The target is a glutathione S-transferase UstS-like C-terminal domain-containing protein from Hypocreales.

Target sequence: MDSYKIADILEEKHPEPSIPLNTPVQLKFRELLIPFMGALTPIYVPGVAQRLLGDESVDYFRTTRHKDLGMPLDDYGKQKAPGAFERAEPFALAITALLNETPSGPFFLGDSVSYTDIIWAAILLFFKRLGNDHYEEVLRRTGDAEAHVRLLDALSPWTGRDD

Starting minibinder sequence: MSESEEEEEEEEERKFEELMQGIAKAIVKLLFRASEEEDREERKRLYSEAQELLVDAMELAMARGPEQMFNFFEIMEKAMREERREREEERQ

A model of the two together, with the target as the first chain:
Amino acid sequence: MDSYKIADILEEKHPEPSIPLNTPVQLKFRELLIPFMGALTPIYVPGVAQRLLGDESVDYFRTTRHKDLGMPLDDYGKQKAPGAFERAEPFALAITALLNETPSGPFFLGDSVSYTDIIWAAILLFFKRLGNDHYEEVLRRTGDAEAHVRLLDALSPWTGRDD
Amino acid sequence: MSESEEEEEEEEERKFEELMQGIAKAIVKLLFRASEEEDREERKRLYSEAQELLVDAMELAMARGPEQMFNFFEIMEKAMREERREREEERQ
Repeated sequence: MDSYKIADILEEKHPEPSIPLNTPVQLKFRELLIPFMGALTPIYVPGVAQRLLGDESVDYFRTTRHKDLGMPLDDYGKQKAPGAFERAEPFALAITALLNETPSGPFFLGDSVSYTDIIWAAILLFFKRLGNDHYEEVLRRTGDAEAHVRLLDALSPWTGRDD
Repeated sequence: MSESEEEEEEEEERKFEELMQGIAKAIVKLLFRASEEEDREERKRLYSEAQELLVDAMELAMARGPEQMFNFFEIMEKAMREERREREEERQ
């Protein structure tokens, strides 16, 4: 059982900031996010080295990941990336189901933005930085790309930015 | 692994932890400023800056594994509580 820390739940009971934390929705989302990101580890960890880091950082990154993984990072990616999106899909579908439970607005809580929306948007944008191919594949595996794009649009400086 | 390599690894881990704590504090300050900003265009600017830093921090954390991402979220939550306390203290 992944109980998340009791302290996180109890913290919600105190007067807290303008951005809600530790709601029931956040706790459910966290339970889904862990296996979703776990399944995609062989996509995004090699992707950071291949697509995002500059030359001066990449040698350290590859060395430390080699130690943690027990093999060279690119070999890990080649071995484990096949099927990663398929393994992540059940959790992506469940995240969509959670998002659609409150259809009064584009956010997980409906019309009210919360910490859950901020975190999920950041994860989607992270995959977009890795590449549009990864971003689009994540959206496809959610089963309802439009719902997640509406969430991104609603949080937008990036969608309200009409360049 | 040589003793020199172990010392370098420990130093880089400490620097990574300090970096994550600093980024989280910066993000939280921007989020609270944005939540209290009345001017729509400035609010969007502050939120955009916070989101960019958040994605940067998540990029660094995800590269180390899912557990580091969740550790960063814990750091963020602690920073949010501290920022609220600081703002309430300023209001008397």

Every structure and every effect on binding described here is a computational prediction, not a measurement.

The first variant makes three edits to the starting binder, Phe32Ile, Glu52Arg and Glu59Asp, and computed binding drops sharply. No reliable bound arrangement is found, so only the old contacts offer clues. Phe32 rests on target Pro17, Glu52 grazes target Arg129, and Glu59 forms a salt bridge with that arginine while lying against target Leu52 and Phe126. The shorter aspartate may fail to reach its partner, and an arginine at 52 may repel it, but the effects cannot be separated. The starting sequence remains the working design.

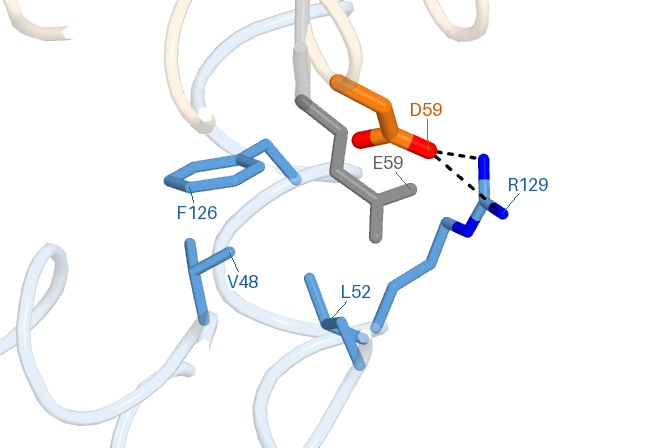
Glu59Asp beside target Val48, Leu52, Phe126 and Arg129, with the old side chain in gray, the new one in orange and target residues in blue. Each close-up shows one of several predicted models, with close polar atoms joined by dashes; some don't hold up in repeat predictions, and the text doesn't count them.

With Tyr47Arg, Ala63Val and Phe73Tyr, the modelled interface deteriorates. Binder position 47 trades light contact with target Ile118 and Leu155 for packing on Trp158, while position 63 stays on target Phe61. Tyr73 keeps the phenylalanine's contact with target Ile119, adds Arg30 and Tyr115, and hydrogen-bonds to Gln26. However, the binder shifts, and its Met58 moves from target Ala122 to Ile119. The added contacts may come at the expense of the overall fit, and the edits are dropped.

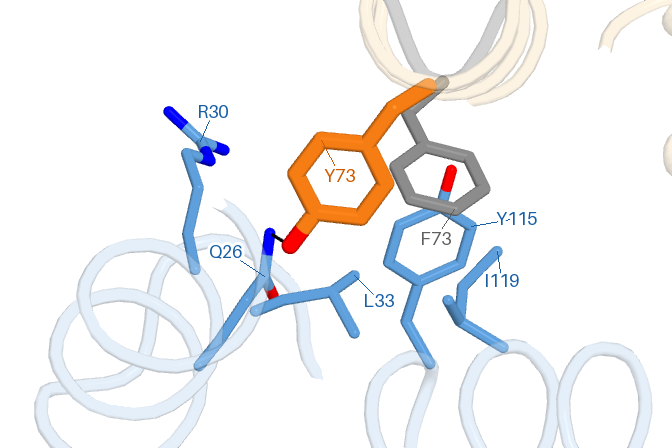
Phe73Tyr among target Gln26, Arg30, Leu33, Tyr115 and Ile119.

Glu74Ser leaves computed binding essentially unchanged. The glutamate, on the binder's third helix, forms a salt bridge with target Arg30, whereas serine finds no lasting partner. Elsewhere, binder Leu31 settles onto target Ile19. Either this compensates or the bridge is worth little, as is common when water competes for the charges. The working design keeps Glu74.

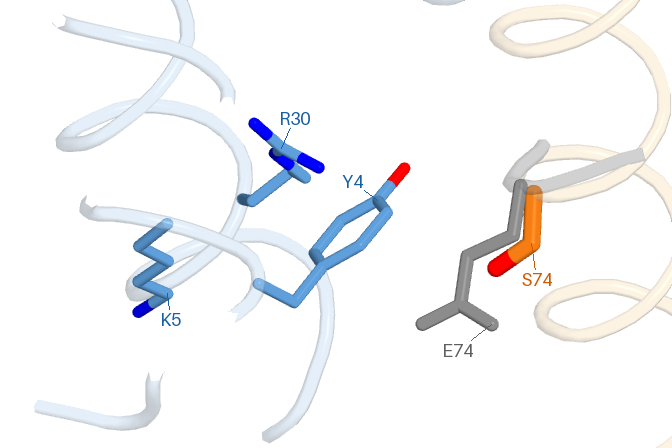
Glu74Ser with target Tyr4, Lys5 and Arg30.

Combining Leu31Glu, Glu59Arg and Glu74Asn sends computed binding far down, leaving no credible complex. The edits put a charge where leucine brushes the hydrophobic target Ile19, reverse the charge facing target Arg129, and remove the acid paired with target Arg30. Since serine is tolerated at 74, the first two are the likelier causes, though neither is tested alone. None is kept.

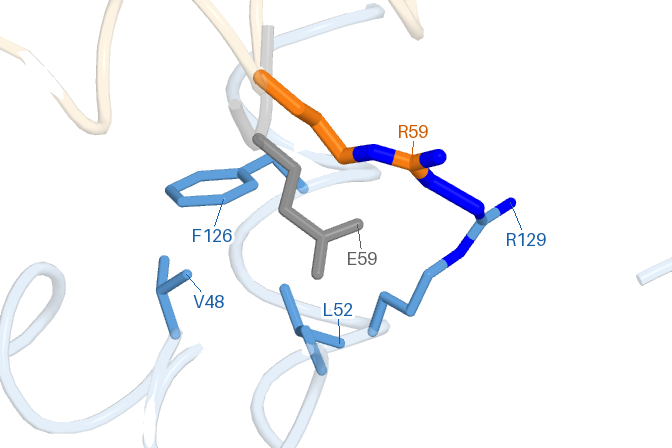
Glu59Arg near target Val48, Leu52, Phe126 and Arg129.

The next variant carries only Glu74Trp, and the modelled interface deteriorates. Tryptophan merely skims target Arg30, and binder Leu31 again gains contact with target Ile19. Serine gives up the same salt bridge without penalty, so the cost probably comes from placing a bulky ring where it has little to rest on. The working design is unchanged.

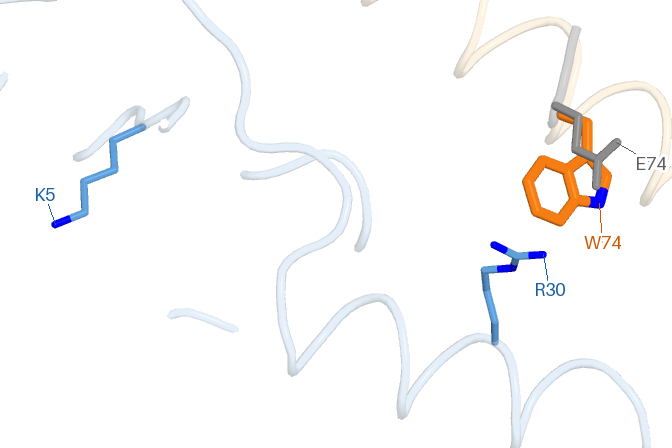
Glu74Trp with target Lys5 and Arg30.

Met62Trp, Glu77Phe and Arg81Asn together lower computed binding greatly, and the binder can no longer be placed with confidence. Met62, on its second helix, normally lies among target Met37, Tyr44, Ile123 and Phe126. Glu77 leans on target Leu21 and Tyr115, while Arg81 has no stable contact. A rigid tryptophan may overfill the space occupied by the flexible methionine, although the other edits could contribute. All three are discarded.

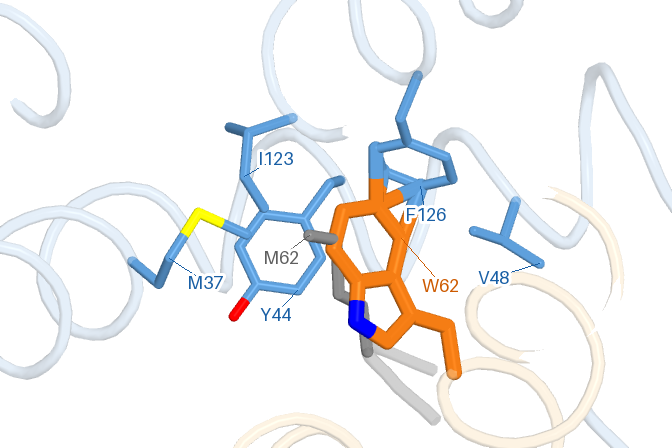
Met62Trp among target Met37, Tyr44, Val48, Ile123 and Phe126.

After Met1Gln, Ala63Ser and Arg64Pro, computed binding goes down. Binder position 1 has no steady partner in either form. Serine only brushes target Phe61, against which alanine sits closely, and proline removes a positive charge near target Arg65. Relieving that repulsion ought to help, but looser packing or proline's tendency to disrupt a helix may outweigh it. The variant is set aside.

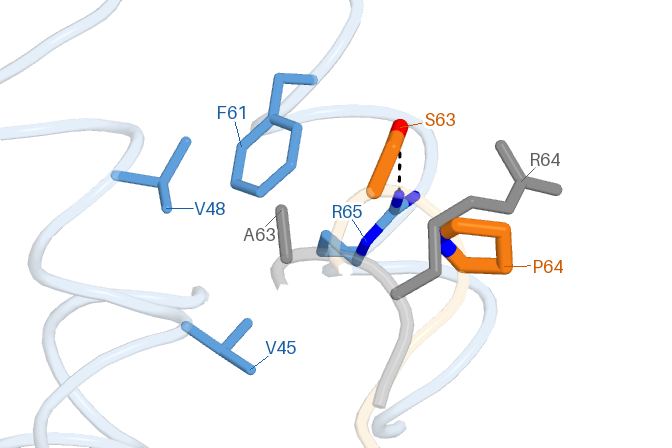
Ala63Ser and Arg64Pro beside target Val45, Val48, Phe61 and Arg65.

Phe73Leu, made alone, causes the modelled interface to deteriorate. Both side chains touch target Ile119, but the surroundings adjust: binder Met58 loses target Ala122, while binder Ser48 and Leu54 pick up target Thr159 and Ile119, respectively. The same Met58 contact disappears in the variant containing Tyr73, suggesting that phenylalanine's particular shape helps seat the neighboring helix. Phe73 stays.

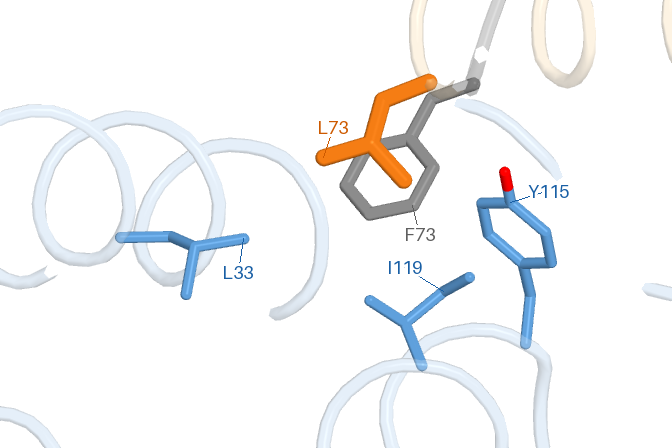
Phe73Leu with target Leu33, Tyr115 and Ile119.

With Ser48Ala, computed binding goes up substantially. This residue on the binder's second helix exchanges contact with target Pro157 for contact with Trp158. Alanine favors a helix more than serine does, and its methyl group can meet an aromatic ring without burying a hydroxyl. Both properties may help, although so small a contact change does not fully explain the size of the gain. Ala48 enters the working design.

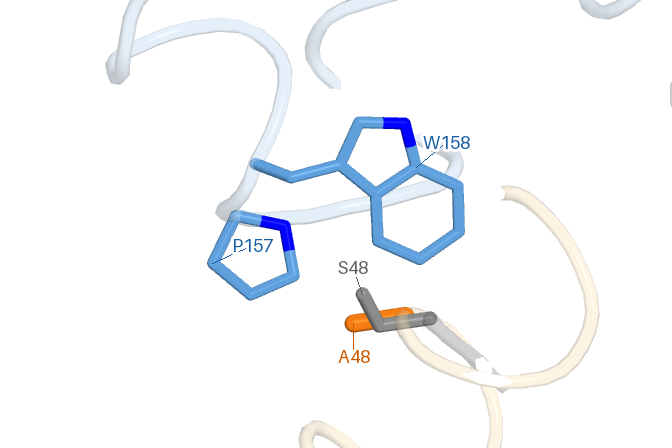
Ser48Ala beside target Pro157 and Trp158.

On this background, Leu54Glu, Val55Leu and Glu77Ile make the modelled interface deteriorate severely, with no dependable placement of the binder. In the working design, Leu54 covers target Ile118 and Ala122, Val55 fits against target Ala122, Leu125, Phe126 and Arg129, and Glu77 touches target Tyr115. A charge at 54 and extra bulk at 55 could each disturb this close, largely nonpolar meeting of helices. The edits are not carried forward.

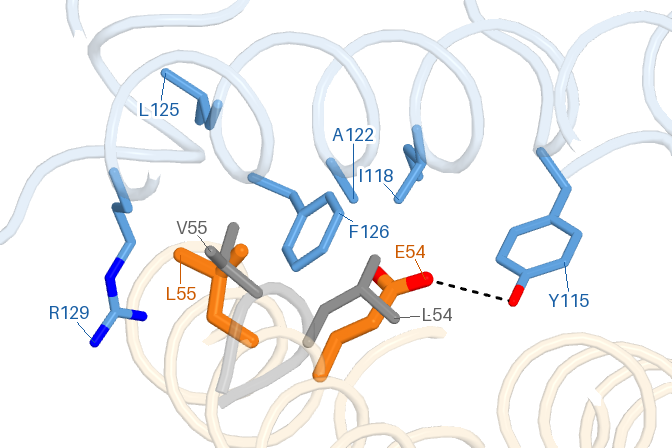
Val55Leu and Leu54Glu with target Tyr115, Ile118, Ala122, Leu125, Phe126 and Arg129.

Glu12Ile, Met69Ala and Glu74Gln bring a steep fall in computed binding, and the bound structure is again uncertain. In the working design, Glu12 has no lasting target contact and Glu74 now only grazes target Arg30, but Met69 lies against target Met37. Losing that hydrophobic contact by shortening the side chain is the most plausible cause, though no variant isolates it. The working design stands.

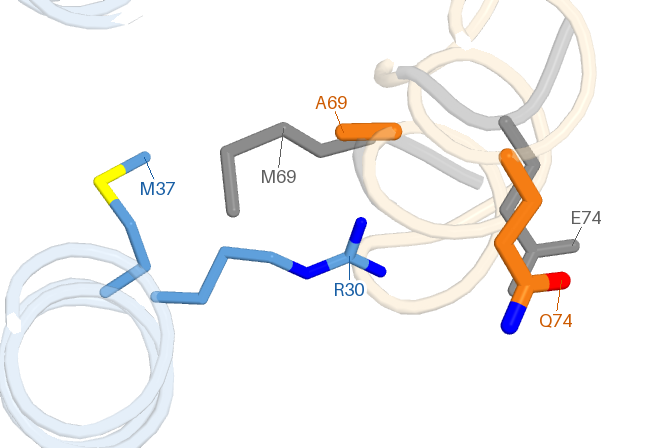
Met69Ala and Glu74Gln near target Arg30 and Met37.

When Leu31Ala, Met62Ile and Glu77Leu are combined, the modelled interface improves. Ile62 keeps the methionine's contacts with target Tyr44 and Phe126 and exchanges Met37 for Val45 and Val48. Leu77 stays on target Tyr115, and position 31 passes from a faint contact with target Ile19 to an equally faint one with Ile118. Binder Pro66 and Phe73 gain target Val45 and Ile123, respectively, while binder Gln51 loses target Leu125. Branched isoleucine may suit its hydrophobic pocket, and leucine may suit the tyrosine ring, but the gain belongs to the set. All three join the working design.

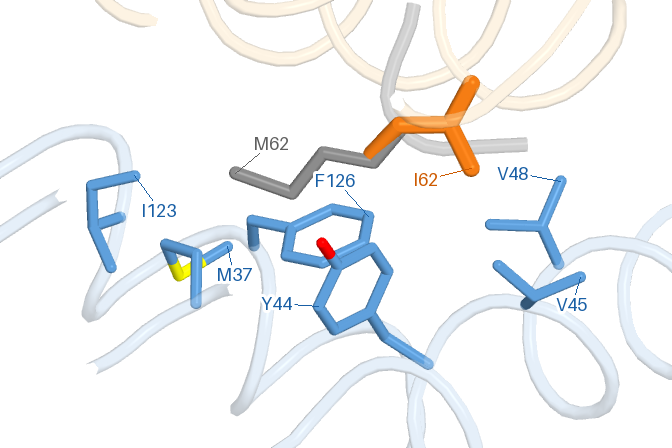
Met62Ile among target Met37, Tyr44, Val45, Val48, Ile123 and Phe126.

The single edit Ile62Asp drives computed binding far down, and no trustworthy complex emerges. Isoleucine is surrounded by target Tyr44, Val45, Val48 and Phe126. Aspartate would fill less of this pocket and shed water without gaining a positive partner among those residues, which probably explains the loss. Ile62 is retained.

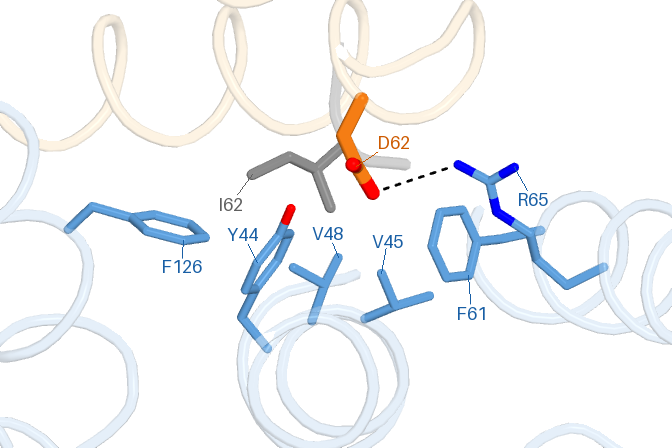
Ile62Asp with target Tyr44, Val45, Val48, Phe61, Arg65 and Phe126.

With Gln51Leu, Ile62Leu and Arg84Glu, the modelled interface deteriorates markedly. Position 51 leaves its light contacts around target Ala122 for Trp158 and Thr159. Leu62 keeps target Tyr44 and Phe126 but, like methionine, reaches Met37 instead of the two valines. Glu84 loses the arginine's slight touch on target Ile19, Pro20 and Leu21. The binder shifts, and its Glu59 moves onto target Leu52, giving up a salt bridge that the working design makes with target Arg51. That displacement may be the real cost, though it cannot be traced to one edit. The variant is dropped.

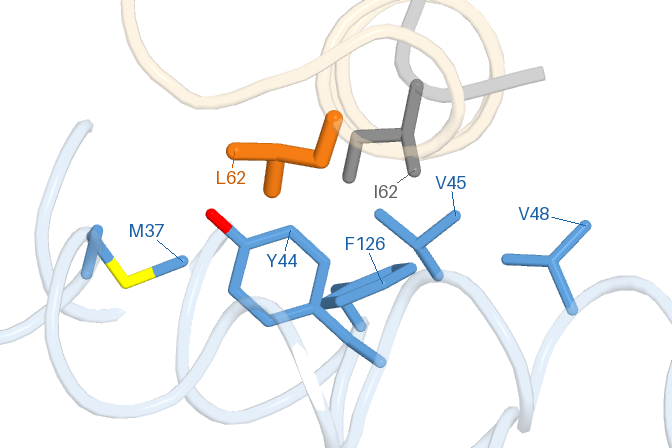
Ile62Leu among target Met37, Tyr44, Val45, Val48 and Phe126.

Gln51Glu, Leu54Ala and Ala63Ile also reduce computed binding by a large margin. Glu51 makes firmer contact with target Leu125, but Ala54 scarcely reaches target Ile118 and Ala122, and position 63 moves from target Phe61 to Leu53. The binder is displaced again. Despite some new contacts, its Val55 loses target Phe126 and its Glu59 loses the bridge to target Arg51. Removing bulk at one point on the second helix while adding it at another may tip the helix out of place. None of these edits is adopted.

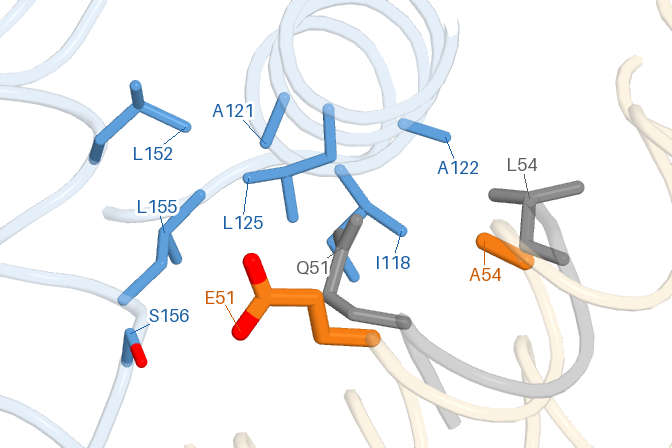
Gln51Glu and Leu54Ala beside target Ile118, Ala121, Ala122, Leu125 and Leu155.

Ala31Val raises computed binding. Alanine, on the binder's first helix, hardly reaches target Ile118, whereas valine rests on both Ile118 and Ile19. Binder Phe32 also meets target Ile19, binder Gln51 regains target Leu125, and binder Lys44 hydrogen-bonds to the backbone of target Asp153. A compact, branched side chain appears to fill the gap between the two isoleucines, which the original leucine did not bridge in the earlier designs. Val31 is kept.

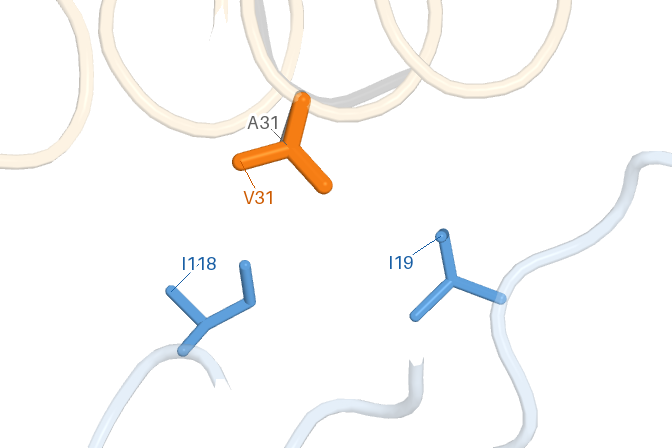
Ala31Val with target Ile19 and Ile118.

This working design is the best overall. It differs from the start by Leu31Val, Ser48Ala, Met62Ile and Glu77Leu, with much higher computed binding and a confidently predicted interface.

Final sequence: MSESEEEEEEEEERKFEELMQGIAKAIVKLVFRASEEEDREERKRLYAEAQELLVDAMELAIARGPEQMFNFFEIMLKAMREERREREEERQ

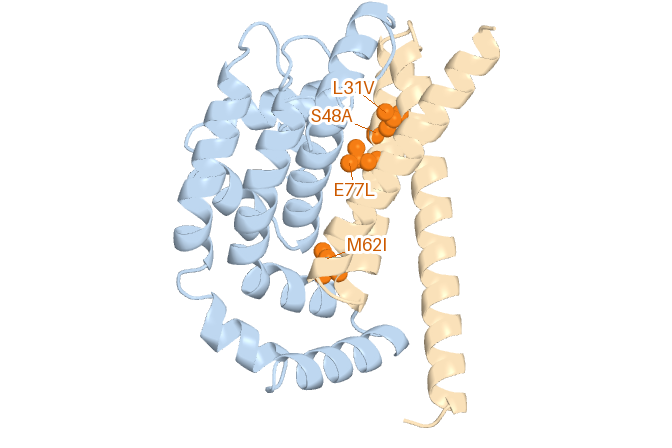
The whole final complex, with the target in pale blue, the binder in pale orange and the side chains that differ from the start as orange spheres.

The predictions favor a binder that lays closely fitted nonpolar side chains along this target's hydrophobic face. On the second helix, Leu54, Val55 and Met58 cover the target helix from Ile118 to Phe126, and Ile62 sits among target Tyr44, Val45, Val48 and Phe126. Beside them, the acidic binder residues Asp56 and Glu59 pair with target Arg129, and Glu59 also with target Arg51. On the third helix, Met69, Phe70 and Phe73 supply large hydrophobic groups for target Leu33, Met37 and Ile119, while binder Leu77 and Met80 cover target Leu21 and Tyr115. Single edits give the clearest preferences: alanine over serine at 48, valine over alanine at 31, phenylalanine over leucine at 73, and isoleucine over aspartate at 62. The salt bridge at 74 appears dispensable, though tryptophan there is disfavored. Less certainly, because the edits came in groups, the predictions argue against charge at 31 or 54, shortening 54 or 69, tryptophan or leucine at 62, and shortening or reversing the charge of the glutamate at 59.